Engineer: The target is xanthine phosphoribosyltransferase from Campylobacterota: MVYYGYEQFVEDVKKLVRLTAEYNPDTIIAIARGGWTLGHAYASATDNRQLMSINSILYEGDQKGKQCKVFNIPELDKAKKVLLMDDIVDSGETMKEVLNHLKNKFPHIEFRIASIYYKKTAVIQPDYVLYKTDEWIEFFWEKDYLSD

The starting nanobody is: QVQLVESGGGVVQPGRSLRLSCAASGSVSNINEMGWYRQAPGKQRELVASIYSGGVFINYADSVKGRFTISRDNSKNTMYLQMNSLKPEDTAVYYCYARLIVDVEDVERPGRDYWGQGTQVTVSS

Structure prediction before any mutation:
């Protein structure tokens, strides 16, 4: 179990901005809920008002295994280069389903994935990422305002 | 650096097949995604098919599902697009692409897509 704090996050956002600078996305889609803090910070750091989100919920356990529900897909009429952002790409199932829906619906838009962490066993890997992990990550935006 | 070379384009009649190849060379171990885009005259470039991480995830445009099959031979660093039941609307220049993973160790070399020069596919009677 690894705690991920605000001070590290500030520096990591700067790193992600540098890693993605040549791509220069015109639109940011944060994967709700885990990607919202990162997406907001990235949008602020790049002075980009085209910040959107998509909801995704991963369920265990109908008879055919894991299920992923994707909803609230935004309109992307003006987008050309989209950056999908999440805090961690763990199994990769969420990102795979989101990317499949987006590429299918918007075949003329370029999509790339950024995250802070990923697991090497993920079924899809981010295009931009800072750290590989095998541990559970406790992000400050999920941990720090919980009750004792 | 990655270099991509397409081959296999040509002129065929509707209903026939073509197989495109894309050979990758250079720093190929970091390739996250490979795939094909196409561009018809006067149209925007559009995704046709993509393949991730040695075949774990494959995505097809709706317009080609069931007719086109993407595959990858890692021993030859070559990607293929088998195009069956070709239609006049499949006429386009087909571009191979590769996208590399960029991580904290590559901060000085931000992520890049690599593109081939394109191969013409013409479907006409």
């Amino acid at each position: 179990m690894v705690y991920y704090g605000y001070e590290q996050f500030v520096e990591d956002v700067k790193k992600l901005v540098r890693l993605t600078a040549e791509y220069n996305p015109d639109t940011i889609i944060a994967i709700a809920r885990g990607g919202w803090t990162l997406g907001h910070a990235y949008a602020s750091a790049t002075d980009n008002r085209q910040l959107m989100s998509i909801n995704s919920i991963l369920y265990e356990g109908d008879q055919k295994g894991k299920q992923c529900k994707v909803f609230n897909i935004p309109e992307l009429d003006k987008a050309k280069k989209v950056l999908l952002m999440d805090d961690i790409v763990d199994s990769g199932e969420t990102m795979k389903e989101v990317l499949n829906h987006l590429k299918n619906k918007f075949p003329h838009i370029e999509f790339r994935i950024a995250s802070i962490y990923y697991k090497k066993t993920a079924v899809i890997q981010p295009d931009y990422v800072l750290y590989k992990t095998d541990e559970w990550i406790e992000f400050f935006w999920e941990k720090d305002y919980l009750s004792d | 650096q990655v270099q991509l070379v397409e081959s296999g384009g040509g002129v065929v009649q509707p209903g026939r097949s073509l197989r495109l190849s894309c050979a990758a060379s250079g720093s190929v171990s970091n390739i996250n995604e490979m795939g094909w885009y196409r561009q018809a005259p006067g149209k925007q470039r559009e995704l046709v098919a993509s393949i991730y991480s040695g075949g774990v995830f494959i995505n097809y445009a709706d317009s080609v599902k069931g007719r086109f099959t993407i595959s990858r031979d890692n021993s030859k660093n070559t990607m293929y697009l088998q195009m069956n039941s070709l239609k006049p609307e499949d006429t386009a220049v087909y571009y191979c692409y590769a996208r590399l993973i960029v991580d904290v160790e590559d901060v000085e070399r931000p992520g890049r897509d690599y593109w081939g020069q394109g191969t013409q596919v013409t479907v006409s009677s």

How does it sit?

Analyst: It has no reliable modelled position on the target. Every structure and outcome here reflects a prediction of the interface, not a laboratory measurement. Numbering is sequential along each chain, and the parent sequence means the best design so far.

Engineer: How does predicted affinity change with p.Tyr52Asp + p.Val107Met + p.Gly111Val, in CDR2 and CDR3? None has defined contacts yet.

Analyst: Predicted affinity falls. The mutant also fails to settle, so no contacts explain why.

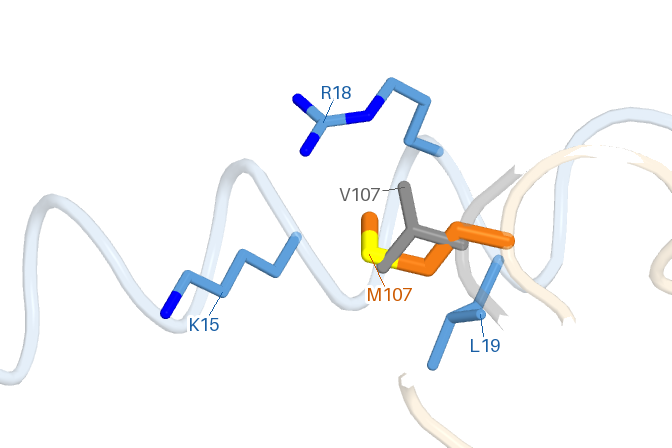
Binder p.Val107Met near target Lys15, Arg18 and Leu19, with the old side chain gray, the new orange and the target blue. Here and below, any dashes link polar atoms that lie close in one sampled model; some don't hold up in repeat predictions, and the text doesn't count them.

Engineer: Is p.Val104Ala, trimming another unplaced CDR3 residue, expected to be enhancing or reducing?

Analyst: Expected to be neither. The binder remains unplaced, and the parent stays.

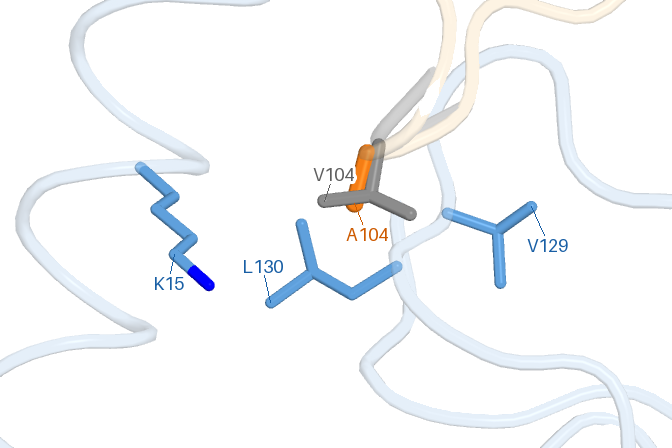
Binder p.Val104Ala near target Lys15, Val129 and Leu130.

Engineer: After p.Ser53Tyr + p.Asn59Arg in CDR2 + p.Val102Leu in CDR3, again without established contacts, is binding more or less avid?

Analyst: More avid, the prediction suggests, making this the parent sequence. Leu102 forms backbone-to-backbone hydrogen bonds with target Asp127 and Val129 and rests against Tyr128. Arg59 lies along target Lys103, despite their like charges, and hydrogen-bonds to Pro107's backbone. Tyr53 has no consistent partner. Anchoring two loops may help, but credit cannot be divided.

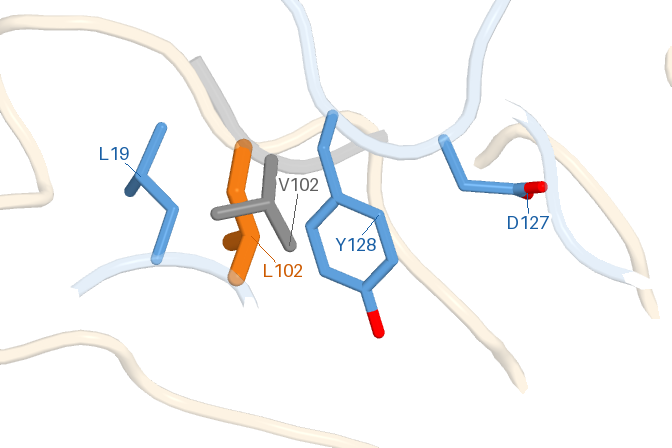
Binder p.Val102Leu near target Leu19, Asp127 and Tyr128.

Engineer: Binder Val107 nestles against target helix residues Lys15, Arg18 and Leu19. Is p.Val107Gln a predicted improvement?

Analyst: No, a large predicted step backward, and the pose is lost. Leucine and the hydrocarbon stems of lysine and arginine probably suit a compact hydrophobe better than a flexible amide.

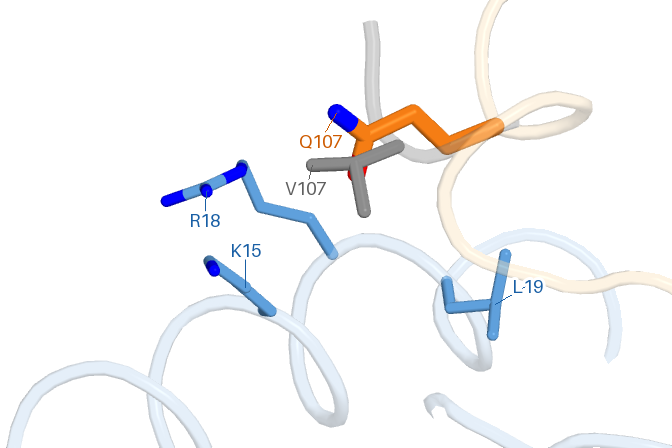
Binder p.Val107Gln near target Lys15, Arg18 and Leu19.

Engineer: Describe the change from p.Arg59Tyr + p.Leu102Trp + p.Asp106Leu. Arg59 meets target Lys103, Leu102 pairs with the Asp127–Val129 stretch, and Asp106 grazes Leu19.

Analyst: Predicted affinity falls sharply, with no dependable placement. Tryptophan might crowd the backbone pairing, though nothing isolates it.

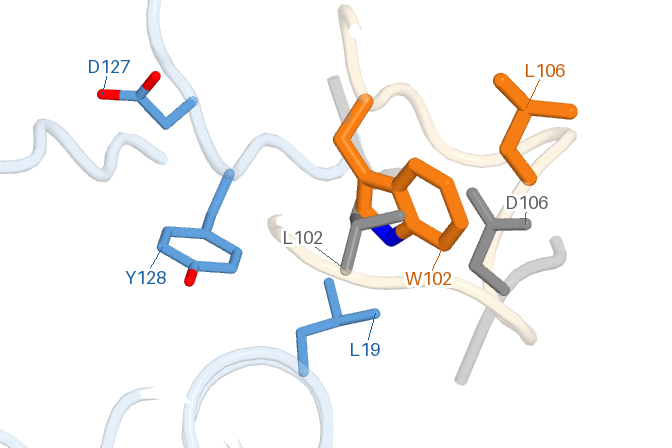
Binder p.Leu102Trp + p.Asp106Leu near target Leu19, Asp127 and Tyr128.

Engineer: Is p.Asn32Leu + p.Arg59Trp + p.Pro110Tyr enhancing or reducing? CDR1's Asn32 hydrogen-bonds to target Asp127 and the Gln125 and Pro126 backbones, Arg59 meets Lys103, and Pro110 brushes Arg18, Leu19 and Glu22.

Analyst: Expected to be strongly reducing, leaving the binder unplaced. Leucine cannot make asparagine's side-chain hydrogen bonds, and losing proline may loosen CDR3.

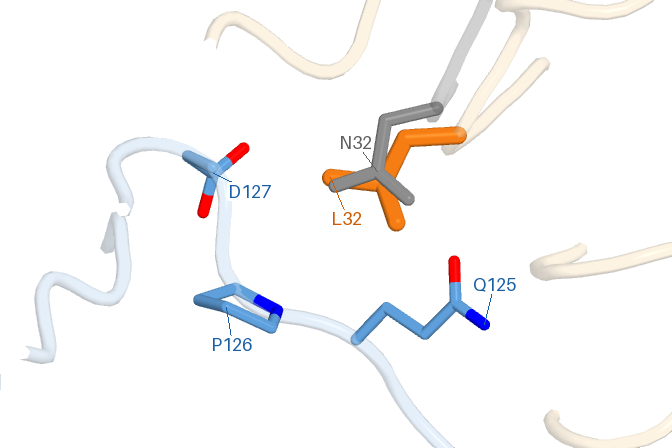
Binder p.Asn32Leu near target Gln125, Pro126 and Asp127.

Engineer: Is binding more or less avid after p.Arg59Lys + p.Glu108Ser + p.Arg112Pro? Arg59 meets target Lys103, Glu108 forms a salt bridge with Arg18, and binder Arg112 skims Glu22.

Analyst: Far less avid in the model, with no settled pose. Serine cannot keep the salt bridge, and proline may distort the loop; either could matter.

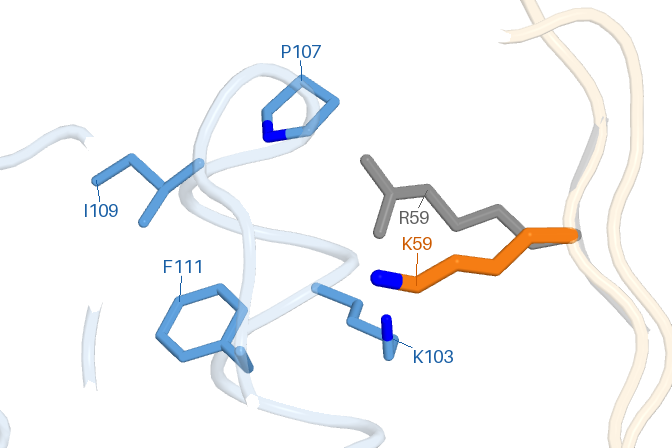
Binder p.Arg59Lys on the parent's pose, near target Lys103, Pro107 and Phe111.

Engineer: Does p.Arg59Tyr alone improve on the parent, where arginine sits by target Lys103 and bonds to Pro107?

Analyst: Yes, a predicted improvement, and it carries forward. Tyr59 lies against target Lys103 and hydrogen-bonds to its backbone, while binder Phe57 gains contact with Lys96 and Ile124. Relief of charge repulsion may contribute. The earlier failure containing Tyr59 now points toward Trp102 or Leu106.

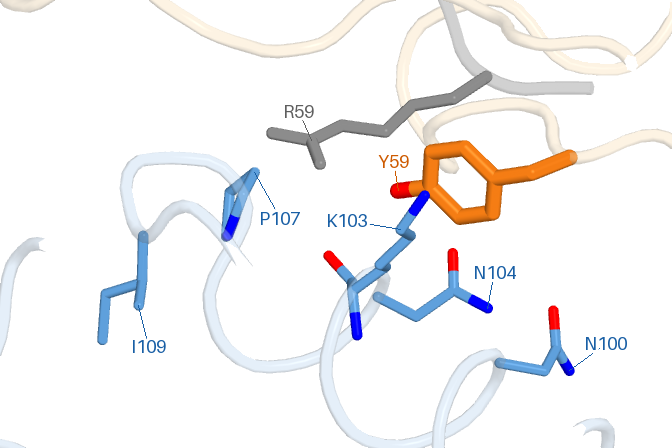
Binder p.Arg59Tyr near target Asn100, Lys103 and Asn104.

Engineer: What happens with p.Phe57Trp + p.Asp103Thr + p.Pro110Tyr? Phe57 covers target Lys96, Asn100 and Ile124; Asp103 grazes Leu19, Val129 and Leu130; Pro110 rests on Leu19.

Analyst: Predicted affinity falls steeply, and the placement disappears. The larger rings at 57 or 110 may not fit.

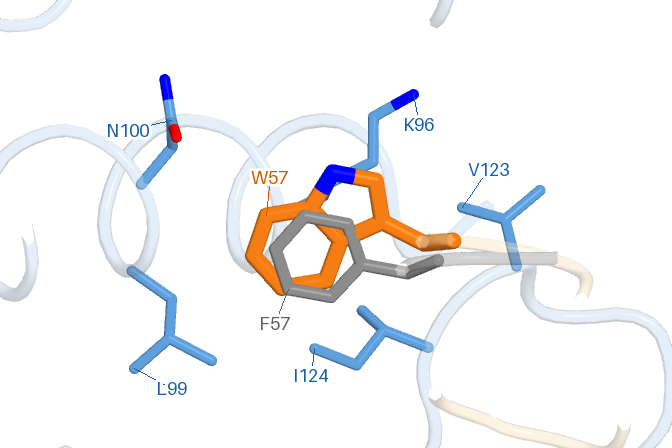
Binder p.Phe57Trp near target Lys96, Leu99, Asn100 and Ile124.

Engineer: Is p.Gly55Asp + p.Tyr59Asn + p.Leu102Gly enhancing or reducing? Gly55 skims target Val123, Tyr59 holds Lys103, and Leu102 leans on Tyr128.

Analyst: Expected to be heavily reducing, with no reliable pose. Two packing surfaces shrink together, and glycine may make the paired backbone too flexible.

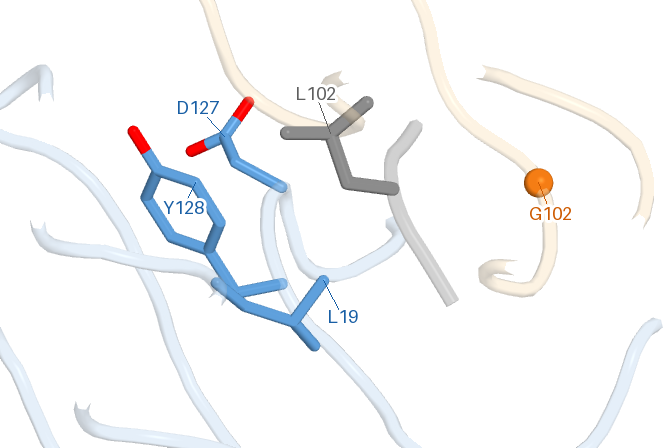
Binder p.Leu102Gly on the parent's pose, near target Leu19, Asp127 and Tyr128.

Engineer: More or less avid after p.Tyr59Arg + p.Asp103Thr + p.Val107Ile + p.Arg112Asn? These respectively touch target Lys103, the edge of Leu130, the Lys15–Leu19 patch and, faintly, Glu22.

Analyst: More avid, as modelled, so this becomes the parent. Asn112 hydrogen-bonds to target Arg112 and lies against Tyr128. Arg59 keeps tyrosine's Lys103 contacts and adds a hydrogen bond to Asn104, so charge alone cannot decide that position. Ile107 meets target Lys15 and Arg18, Thr103 stays peripheral, and binder Asn32 gains packing against Gln125. The new hydrogen bonds plausibly help, though none is isolated.

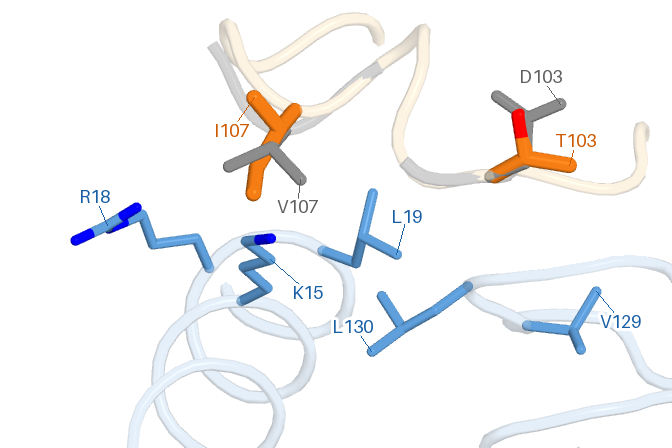
Binder p.Val107Ile + p.Asp103Thr near target Lys15, Arg18, Leu19 and Leu130.

Engineer: Is p.Tyr53Glu + p.Arg99Trp + p.Leu102Lys + p.Ile107Trp an improvement? Tyr53 brushes target Val123 and Gln125, Arg99 salt-bridges Asp127 beside Arg112, Leu102 meets Tyr128, and Ile107 meets Lys15 and Arg18.

Analyst: No, a major predicted setback without a stable placement. Removing a salt bridge while putting charge and bulk at hydrophobic contacts offers several possible causes.

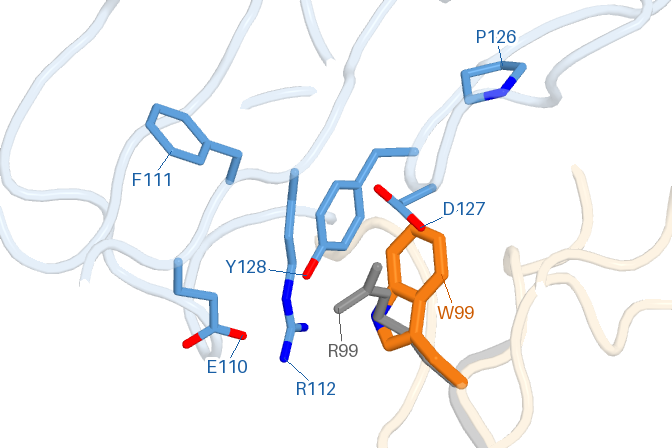
Binder p.Arg99Trp on the parent's pose, near target Arg112, Asp127 and Tyr128.

Engineer: Describe the effect of p.Asp106Ile + p.Gly111Tyr + p.Asp113Leu. The first two graze target Leu19 and Glu22, and Asp113 salt-bridges target Arg112.

Analyst: Predicted affinity drops greatly. No replacement finds a lasting partner, binder Tyr52 leaves target Leu99 and Ile124, and Asn32 loses its Gln125 packing. The missing salt bridge may unsettle the wider interface.

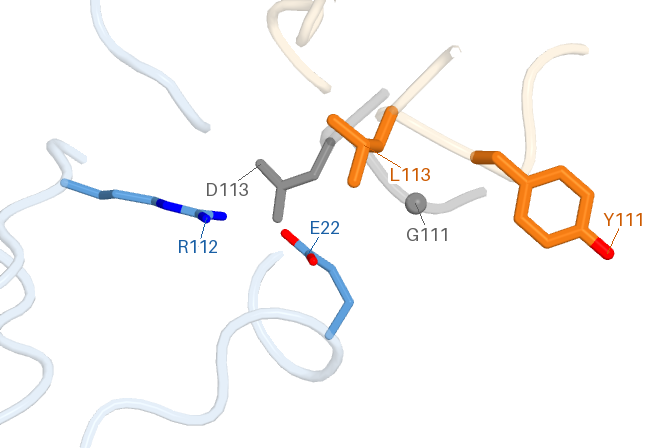
Binder p.Gly111Tyr + p.Asp113Leu near target Glu22 and Arg112.

Engineer: Is p.Ile101Leu + p.Leu102Val + p.Asp113Glu enhancing or reducing? These contact target Gln125, Tyr128 and Arg112, respectively.

Analyst: Expected to be markedly reducing. Leu101 touches target Gln125 and Val129, and Val102 keeps the backbone pairing while meeting Leu19 and Tyr128. But Glu113 loses the salt bridge, and binder Tyr52 and Arg59 slip off Leu99 and Lys103. Side-chain length may matter at 113 even with charge preserved.

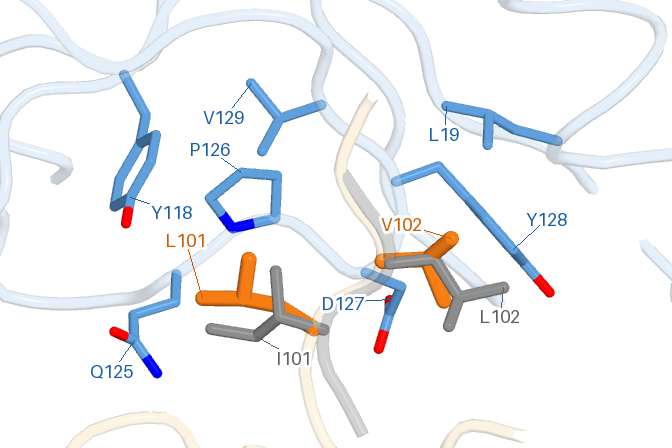
Binder p.Leu102Val + p.Ile101Leu near target Leu19, Gln125, Tyr128 and Val129.

Engineer: More or less avid after p.Glu33Ile + p.Tyr53Ser + p.Leu100Ala? CDR1's Glu33 has no regular partner, Tyr53 brushes target Val123 and Gln125, and Leu100 brushes Asp127.

Analyst: More avid, by prediction, giving a new parent. Ile33 and Ala100 only graze target Asp127, and Ser53 grazes Gln125, so contacts explain little. Removing a negative charge near Asp127 might help.

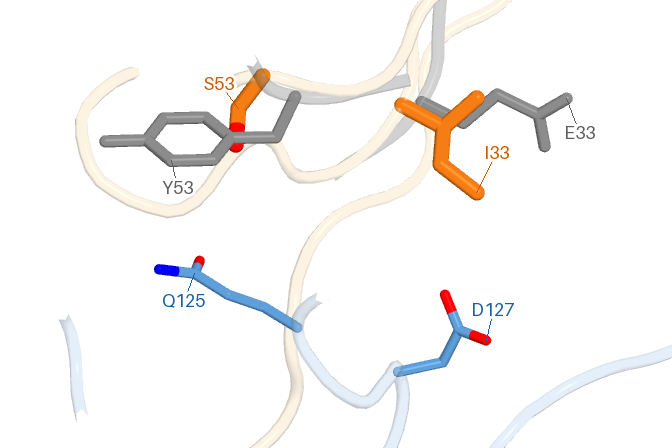
Binder p.Tyr53Ser + p.Glu33Ile near target Gln125 and Asp127.

Engineer: Does p.Ile101Val + p.Leu102Phe + p.Asn112Gly improve things? Ile101 rests on target Gln125, Leu102 on Leu19 and Tyr128, and Asn112 bonds to Arg112 and Tyr128.

Analyst: No, a large predicted step backward, and the binder no longer settles. Glycine forfeits side-chain hydrogen bonding, and phenylalanine may be too bulky.

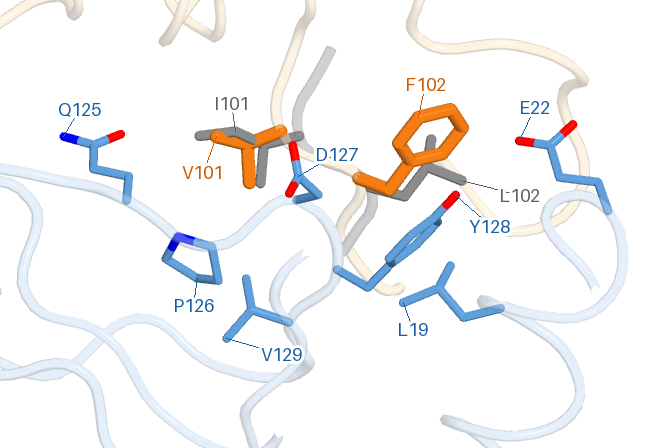
Binder p.Leu102Phe + p.Ile101Val near target Leu19, Gln125 and Tyr128.

Engineer: What about p.Arg99Trp + p.Ile101Leu + p.Glu108Tyr? Arg99 and Glu108 salt-bridge target Asp127 and Arg18, and Ile101 meets Gln125.

Analyst: Predicted affinity plunges, with no trustworthy pose. Replacing both charged anchors with neutral rings is a likely cause.

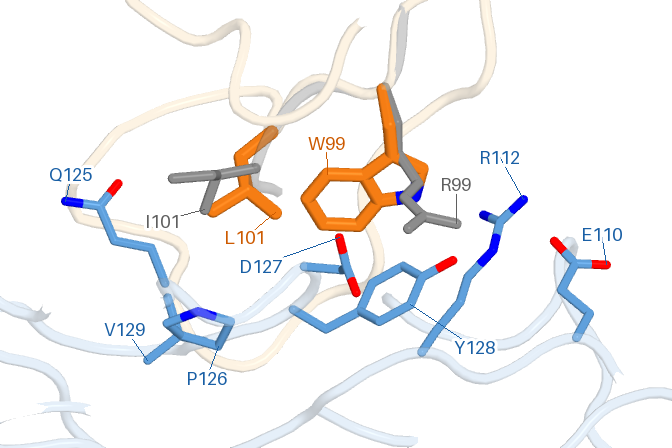
Binder p.Arg99Trp + p.Ile101Leu on the parent's pose, near target Arg112, Gln125 and Asp127.

Engineer: Is p.Arg99Asp enhancing or reducing? Binder Arg99 pairs with target Asp127 but also lies against the like-charged Arg112.

Analyst: Expected to be strongly reducing, and the pose is lost. Arginine's reach and attraction to Asp127 apparently outweigh that repulsion, whereas aspartate would face another acid.

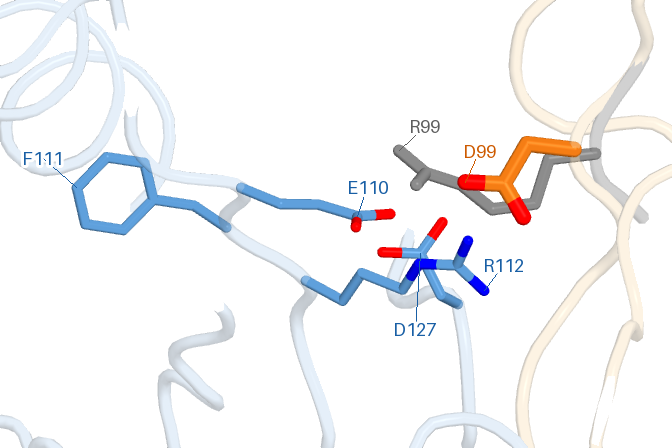
Binder p.Arg99Asp on the parent's pose, near target Glu110, Arg112 and Asp127.

Engineer: Which design is best overall?

Analyst: The current parent, predicted to bind far better than the start and with a confident interface: QVQLVESGGGVVQPGRSLRLSCAASGSVSNINIMGWYRQAPGKQRELVASIYSGGVFIRYADSVKGRFTISRDNSKNTMYLQMNSLKPEDTAVYYCYARAILTVEDIERPGNDYWGQGTQVTVSS

It carries p.Glu33Ile + p.Asn59Arg + p.Leu100Ala + p.Val102Leu + p.Asp103Thr + p.Val107Ile + p.Arg112Asn.

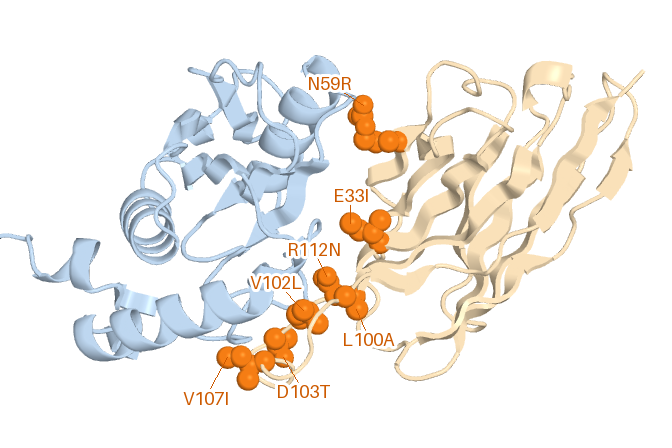
The final complex, target pale blue and binder pale orange, with side chains differing from the start as orange spheres.

Engineer: What does this target want from a binder?

Analyst: The predictions favor backbone pairing with target Asp127 and Val129 through a mid-sized aliphatic Leu102, flanked by Ile101 on Gln125 and Val104 on Leu130 and Tyr131. Binder 107 suits valine or isoleucine against the Lys15–Leu19 helix. Binder Tyr52 and Phe57 cover target Leu99 and Ile124, while 59 takes arginine or tyrosine along Lys103.

They also favor matched polar partners: binder Arg99 and Asn32 with target Asp127, Glu108 with Arg18, and Asn112 and Asp113 with target Arg112. Avoid glutamine at 107 and aspartate at 99, each damaging alone in the model. On weaker evidence from combined mutations, avoid losing salt bridges, lengthening Asp113, or adding bulky rings at 102 and 110.